Designing a minibinder against a Pseudomonas DUF7716 domain-containing protein

The target is a DUF7716 domain-containing protein from Pseudomonas.

Target sequence: MAEKKWGGEMVVYENLDILISEFKSLDKFGTLFVNRVQWARYPADAQIFLLVGDDELEDLNDQGCPVLAAENDAEYLLDVELFQSVVELQIEKMPDSAVSDFIFSINYYLENDDFYAPH

Starting binder: SELEEQLAALEEFRAAVKQTFYLMRVAIIKMIKKADKDPEATEEEKAELYMLDAQYHITKAAKLAPIRTQKKALKRMIRIENGEPDGDDDDQ

The predicted pose of the binder on its target:
């Protein structure tokens, strides 16, 4: 509930590395949104927004994006459960993954709707 | 090209499918949270909702899989039309 700071039930992660470091503890019912300009240009440094509250997730603008996310120029990235799966699989196949490896795996899922499984 | 227009249309359709699933997921989560707060909800009822959530991911993947197949085929045809080698960049 309310200890998510601010009247928004939205948590802001300053970059992907911080989000990955906490990935196991994220609320599995949450949804991740990302500043679309930052993700396109500097994905390692993009701010990532976690929304957990169902009222906030249902409060959509005309384009189908939550108002809280849209106010930060953020767009849907992944459900937390999907993100957790991407990270777990990447760590399993490459335990010393760098942020760039996670970015590749996330983008692979976003493009293919399927997990990256390297050969 | 017409293939590129078809790919763009397929991407719009994919986005619409994903939006539909987004709304479905929010509805499922809302039901789970309501049940978790309900002192009269049984563990069996809660387990059924969590199973629905697990089935959600399977169903979403199943609906998106044929779109992915069509997208890969269109991308391959576009590479061929452009005179590029037919070694696609998704060799899994």
């Amino acid at each position: 509930m309310a200890e998510k700071k601010w009247g928004g039930e939205m948590v802001v992660y300053e970059n992907l590395d911080i989000l990955i470091s906490e990935f196991k503890s994220l609320d599995k019912f949450g949804t991740l949104f990302v500043n679309r300009v930052q993700w396109a240009r500097y994905p390692a440094d993009a701010q990532i927004f976690l929304l957990v509250g169902d009222d906030e997730l249902e409060d959509l603008n005309d384009q189908g994006c939550p108002v809280l996310a849209a106010e930060n120029d953020a767009e849907y990235l992944l459900d937390v459960e999907l993100f957790q799966s991407v990270v777990e699989l990447q760590i399993e196949k490459m335990p010393d993954s760098a942020v760039s490896d996670f970015i590749f795996s996330i983008n692979y899922y976003l493009e293919n709707d399927d997990f990256y499984a390297p050969h | 090209s017409e293939l590129e227009e078809q790919l763009a249309a397929l991407e719009e359709f994919r986005a619409a499918v994903k939006q539909t699933f987004y709304l479905m997921r929010v509805a499922i989560i809302k039901m789970i949270k309501k049940a978790d707060k309900d002192p009269e909800a049984t563990e069996e009822e809660k387990a059924e909702l969590y199973m629905l959530d697990a089935q959600y991911h399977i169903t979403k993947a199943a609906k998106l899989a044929p779109i992915r197949t069509q997208k890969k085929a269109l991308k391959r045809m576009i590479r061929i039309e452009n005179g590029e080698p037919d070694g696609d960049d998704d060799d899994q």

All structures and binding outcomes described here are computed predictions, and none comes from an experiment.

What happens when the binder's Arg14 goes to Lys and Gln19 to Glu? In the starting design, our first reference, Arg14 bonds to the target's Leu110 backbone and Asp113, while Gln19 hydrogen-bonds to its Gly64 backbone. These first-helix mutations are predicted to weaken binding greatly. No reliable bound arrangement emerges, so contacts cannot tell us which is responsible.

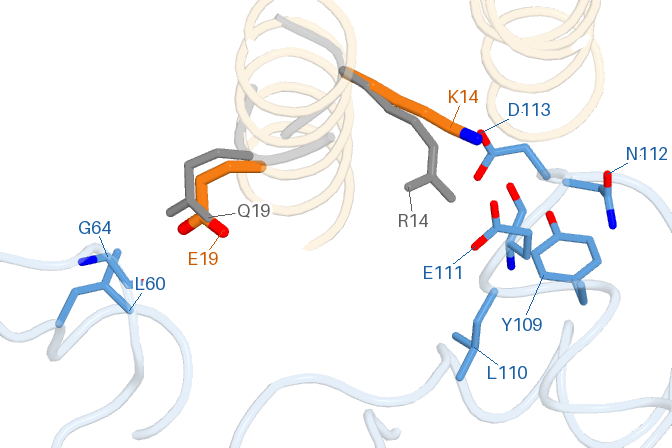
Arg14 to Lys and Gln19 to Glu, overlaid on the reference pose, with old side chains gray, new ones orange and target residues, including Gly64, Leu110 and Asp113, blue. The close-ups each come from a single predicted structure, whose polar contacts are dashed; only those that persist from model to model count as bonds in the text.

How about Leu23 to Ala with Lys71 to Ala? Leu23 grazes target Leu60, and Lys71, on the second helix, bonds to the backbone and acidic side chain of target Glu111. This variant is a far poorer predicted binder. Neither alanine keeps a contact, and binder Tyr50, His57 and Lys75 lose interactions too, suggesting that the disturbance spreads along the helix.

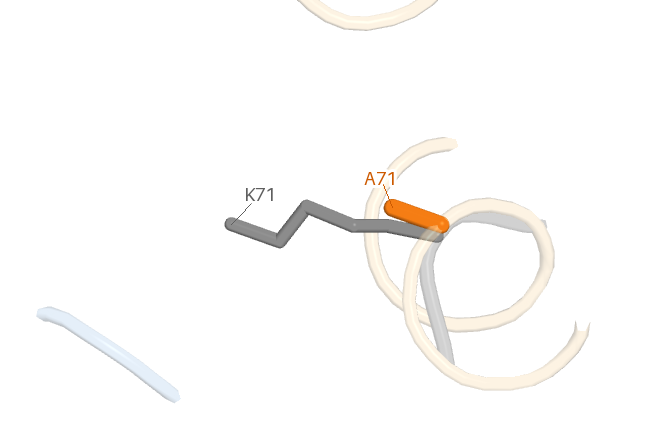
Lys71 to Ala, with the old binder overlaid on the new pose and no target residue near enough to draw.

Does Lys75 to Tyr matter, given this lysine's salt bridge from the second helix to target Glu111? Predicted binding hardly changes, and the reference stays. The tyrosine only brushes Glu111, so the bridge appears dispensable, perhaps because binder Lys71 also pairs with that glutamate.

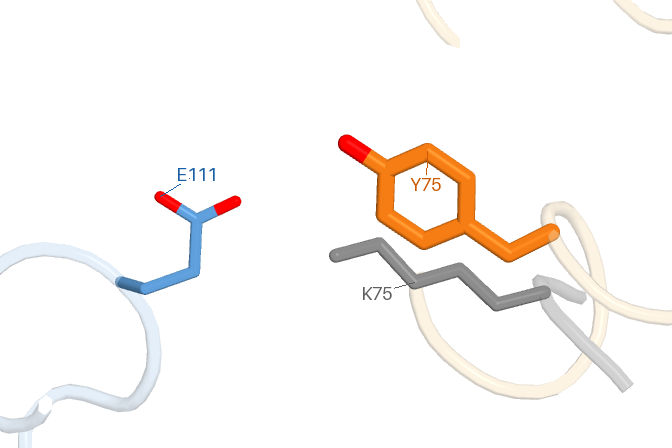
Lys75 to Tyr beside target Glu111.

What does Lys60 to Arg do midway along the second helix, where the lysine lightly touches target Tyr76 and Leu82? The variant is predicted to bind about as tightly as the reference and is set aside. Arginine finds a hydrogen bond to target Tyr109, with no evident net benefit.

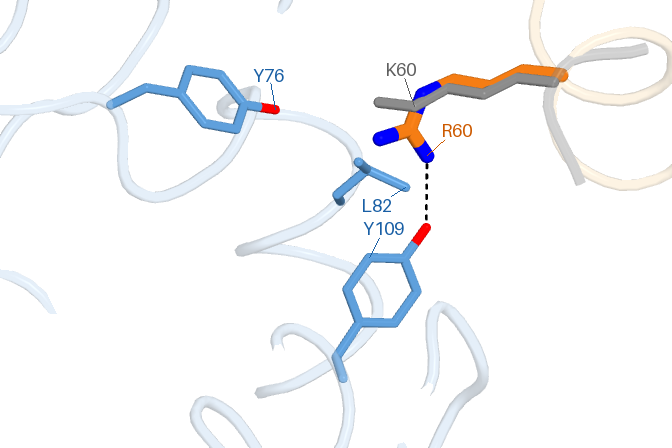
Lys60 to Arg among target Tyr76, Leu82 and Tyr109.

And Leu64 to Asp, replacing a second-helix residue that rests against target Asp113? This is predicted to weaken binding sharply. The new aspartate puts negative charge beside Asp113, while binder Arg14 and Lys71 lose their hydrogen bonds to the target backbone and binder Tyr50 leaves target Phe29. Repulsion in place of nonpolar packing is the likely cause.

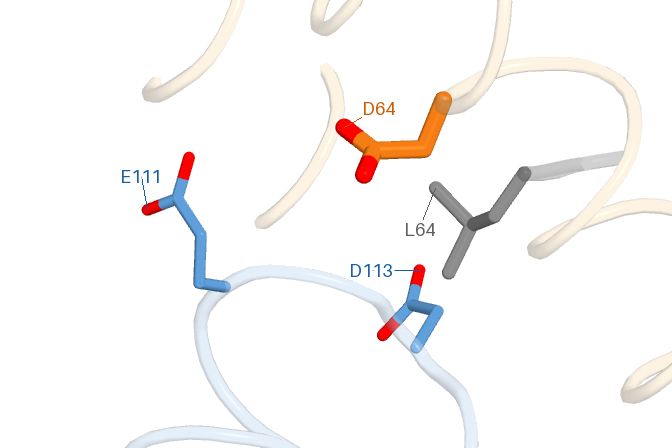
Leu64 to Asp near target Glu111 and Asp113.

Does Gln92 to Val make a difference at the tip of the binder's tail, which lies against target Tyr116? Predicted binding is much the same, so glutamine stays. Valine makes no lasting contact, suggesting that the tail's original touch contributes little.

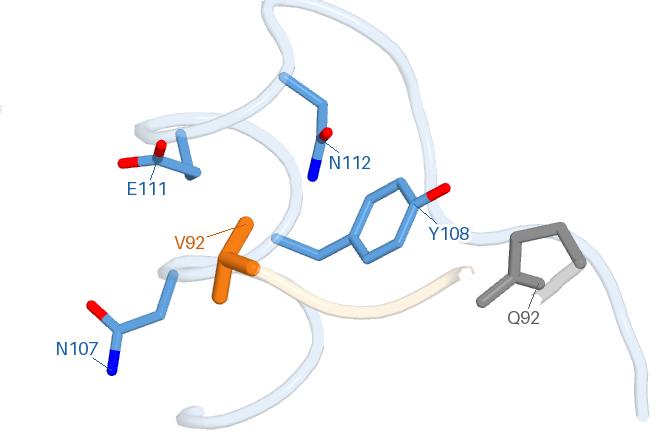
Gln92 to Val, with the old binder overlaid on the new pose, near target Asn107, Tyr108, Glu111 and Asn112.

What comes of Lys30 to Arg? This first-helix lysine leans on target Asp54 and Glu58, forming a salt bridge with the latter. The mutation leaves predicted binding level and is not kept. Arginine bridges to both Asp55 and Glu58 on the target, but binder Tyr22 slips off target Leu60, and these changes may offset each other.

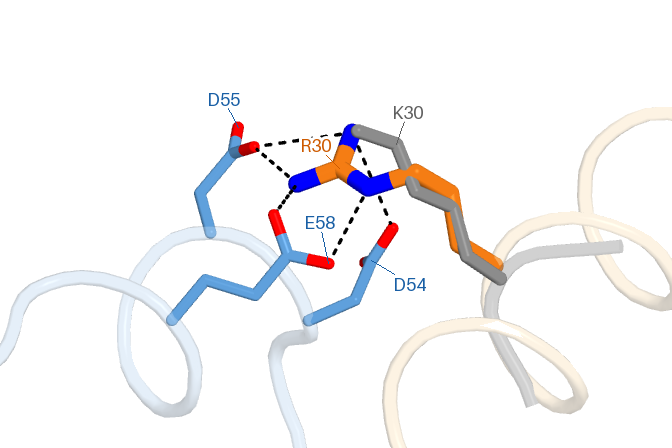
Lys30 to Arg facing target Asp54, Asp55 and Glu58.

How does the first helix respond to Lys18 to Ile with Lys30 to Trp? The lysines form salt bridges with target Asp113 and Glu58, respectively. The variant is predicted to bind far more weakly. It cannot be placed confidently on the target, plausibly because hydrophobic side chains cannot replace charge pairing at these acidic patches, though each mutation's share is unknown.

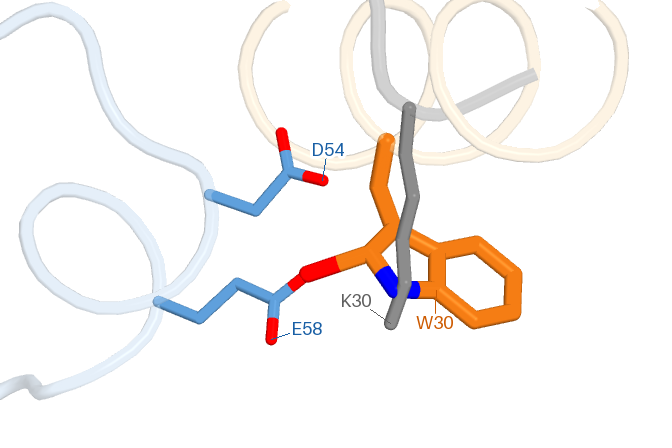
Lys30 to Trp with target Asp54 and Glu58.

What about Lys71 to Arg with Asp90 to Glu? Lys71 holds target Glu111 by a salt bridge and a backbone hydrogen bond, whereas Asp90, in the tail, has no regular partner. The pair is predicted to strengthen binding, and this variant becomes the reference. Arg71 makes the same kinds of contact as lysine and Glu90 stays free, so the contacts do not explain the gain. Arginine's broader charged group may fit Glu111 better, but that mutation is not tested alone.

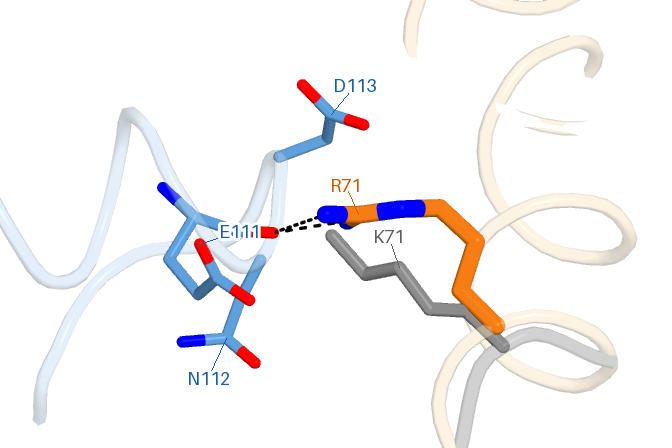
Lys71 to Arg beside target Glu111, Asn112 and Asp113.

Is anything changed by Asp89 to Pro, at a tail position with no persistent target contact? The variant is neither a better nor a poorer predicted binder, and it is dropped. Proline also stays clear of the target, so any backbone stiffening probably has little bearing on the interface.

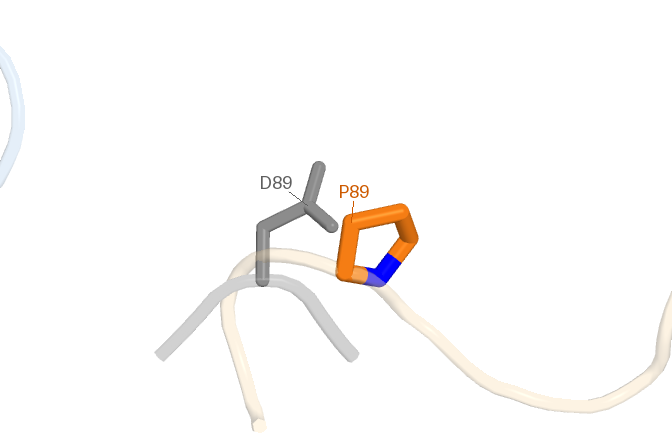
Asp89 to Pro, with no target residue near enough to draw.

What if His57 goes to Gln while Glu90 returns to Asp? His57, on the second helix, sits against target Glu81 and hydrogen-bonds to it, while Glu90 is unengaged. Predicted binding holds steady, leaving the reference in place. Gln57 bonds to target Asp79 and lies against target Leu82, binder Arg25 gains a bond to the target's Lys28 backbone, and Asp90 in the tail remains free. One set of contacts seems to substitute for another.

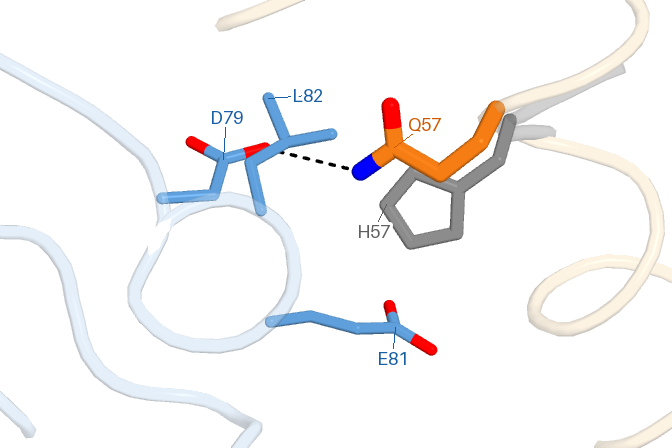
His57 to Gln among target Asp79, Glu81 and Leu82.

How do Arg71 to Gln and Gln92 to Asn fare together? Arg71 grips target Glu111, and Gln92 has no stable contact in this reference. The result is a poorer predicted binder. Gln71 lets go of the target, and Asn92 only skims Glu111. Binder Lys18 and Lys75 lose their salt bridges, while binder His57 gains packing and Arg68 trades partners. Losing the positive charge at position 71 is a plausible cause, consistent with the earlier alanine variant, although both include another mutation.

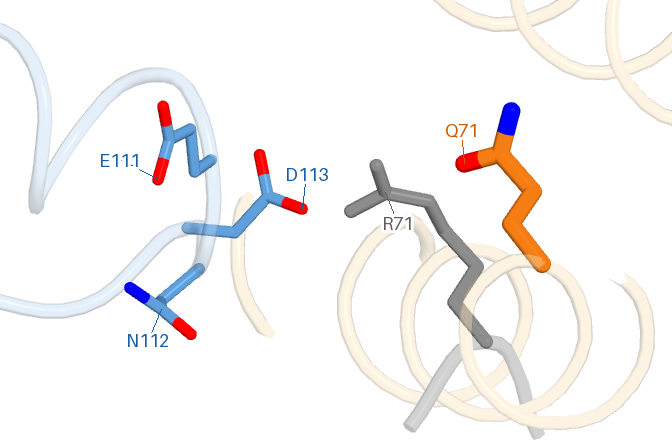
Arg71 to Gln beside target Glu111, Asn112 and Asp113.

What follows from Arg68 to Tyr with Asp91 to Ile? Arg68, on the second helix, lies against target Asn112 and Asp114, while Asp91 in the tail has no settled partner. This variant is predicted to bind more weakly. Tyr68 touches and hydrogen-bonds to Asn112 but no longer meets Asp114, Ile91 stays free, and binder His57 stops packing against target Glu81. Removing positive charge near an acidic loop may be the cost, though the tail mutation cannot be excluded.

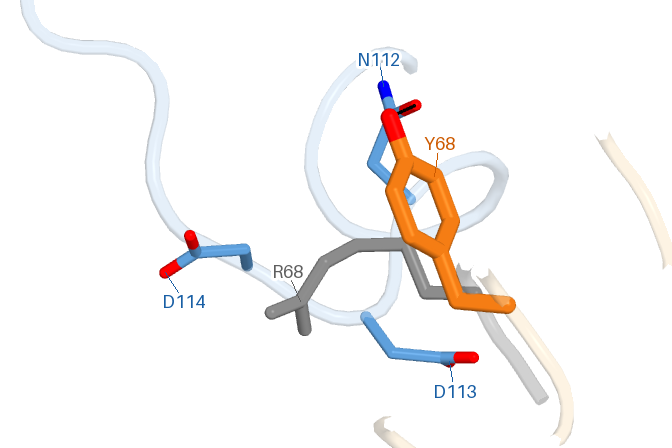
Arg68 to Tyr near target Asn112, Asp113 and Asp114.

And Asp53 to Tyr, where the second helix holds a negative charge close to target Glu81? The variant is predicted to bind more tightly and becomes the reference. Tyr53 rests against Glu81 and hydrogen-bonds to it. Binder His57 and Arg25 give up their contacts with Glu81, and Arg25 now bonds to target Thr31 and the backbone of target Lys28 and Gly30. The gain probably reflects relief of repulsion, the new tyrosine contacts, this rearrangement or some mix of them.

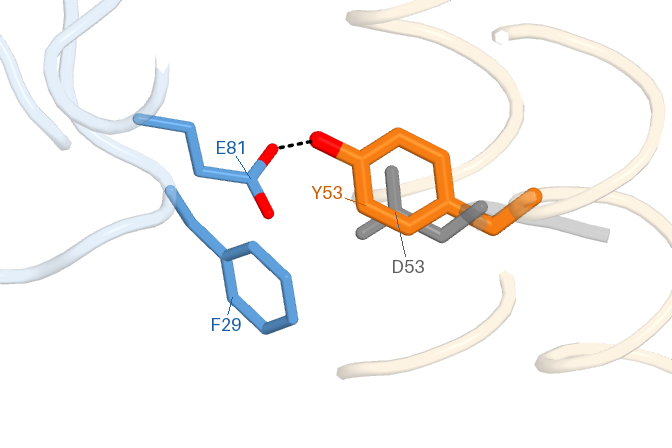
Asp53 to Tyr with target Phe29 and Glu81.

What does Lys60 to Arg do in this setting, paired with Gly87 to Trp? Lys60 now forms a salt bridge with target Asp79, and Gly87 in the tail has no consistent contact. There is little change in predicted binding, and neither mutation is kept. Arg60 exchanges the bridge for a hydrogen bond to target Tyr109, perhaps an even trade, while Trp87 finds no partner.

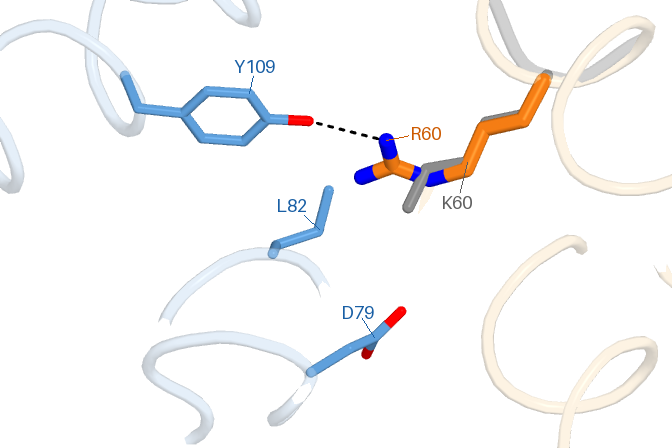
Lys60 to Arg among target Asp79, Leu82 and Tyr109.

How about Tyr22 to Phe with Val26 to Leu on the first helix? Tyr22 bonds to the target's Leu57 backbone and nestles against its Leu60 and Tyr76, while Val26 touches its Leu57 and Glu58. The variant is a comparable predicted binder, so the reference stands. Phe22 lacks the hydrogen bond and lies against target Pro66 and Tyr76, Leu26 keeps contact with Leu57, and binder Lys60 loses its bridge to target Asp79. Nonpolar packing may matter more here than the hydroxyl.

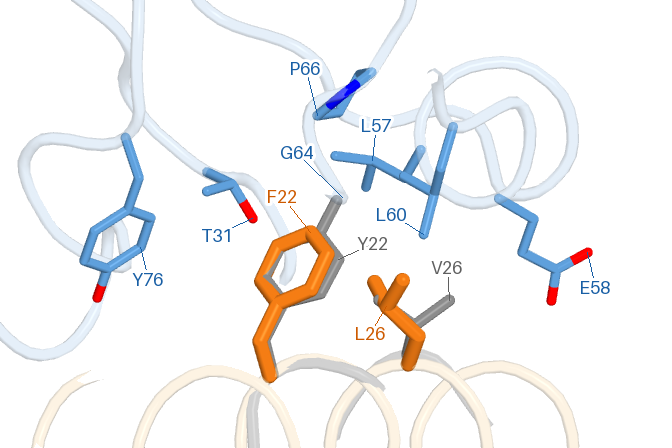
Tyr22 to Phe and Val26 to Leu near target Leu57, Glu58, Leu60, Pro66 and Tyr76.

The best design overall carries Asp53 to Tyr, Lys71 to Arg and Asp90 to Glu, and is predicted to bind far more tightly than the start.

Final binder: SELEEQLAALEEFRAAVKQTFYLMRVAIIKMIKKADKDPEATEEEKAELYMLYAQYHITKAAKLAPIRTQRKALKRMIRIENGEPDGDDEDQ

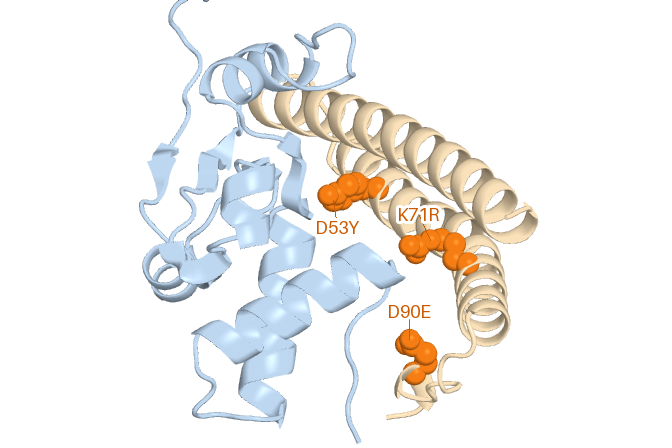
The final complex, with the target pale blue, the binder pale orange and side chains that differ from the start as orange spheres.

For this target, the predictions favor helices that meet acidic patches with positive charge. Binder Arg14, Lys18, Arg68 and Arg71 engage the target from Leu110 to Asp114, while binder Lys30 and Lys33 meet its Glu58 and Asp54. Position 30 accepts lysine or arginine, and the support for arginine at 14, 68 and 71 comes from paired mutations. Near target Glu81, the predictions favor tyrosine over aspartate at binder position 53, with binder Arg25 bonding to the target from Lys28 to Thr31.

Packing completes the modelled interface: an aromatic residue at binder position 22, an aliphatic one at 26, Gln19 against target Gly64, Ile29 and Ile32 against target Phe29, and Leu64 against target Asp113. Binder positions 57, 60 and 75 tolerate the substitutions tried, and mutations confined to the tail change little. The predictions argue against placing acidic side chains beside the target's own, as at binder positions 53 and 64, and suggest caution in removing positive charge from 18, 30, 68 or 71.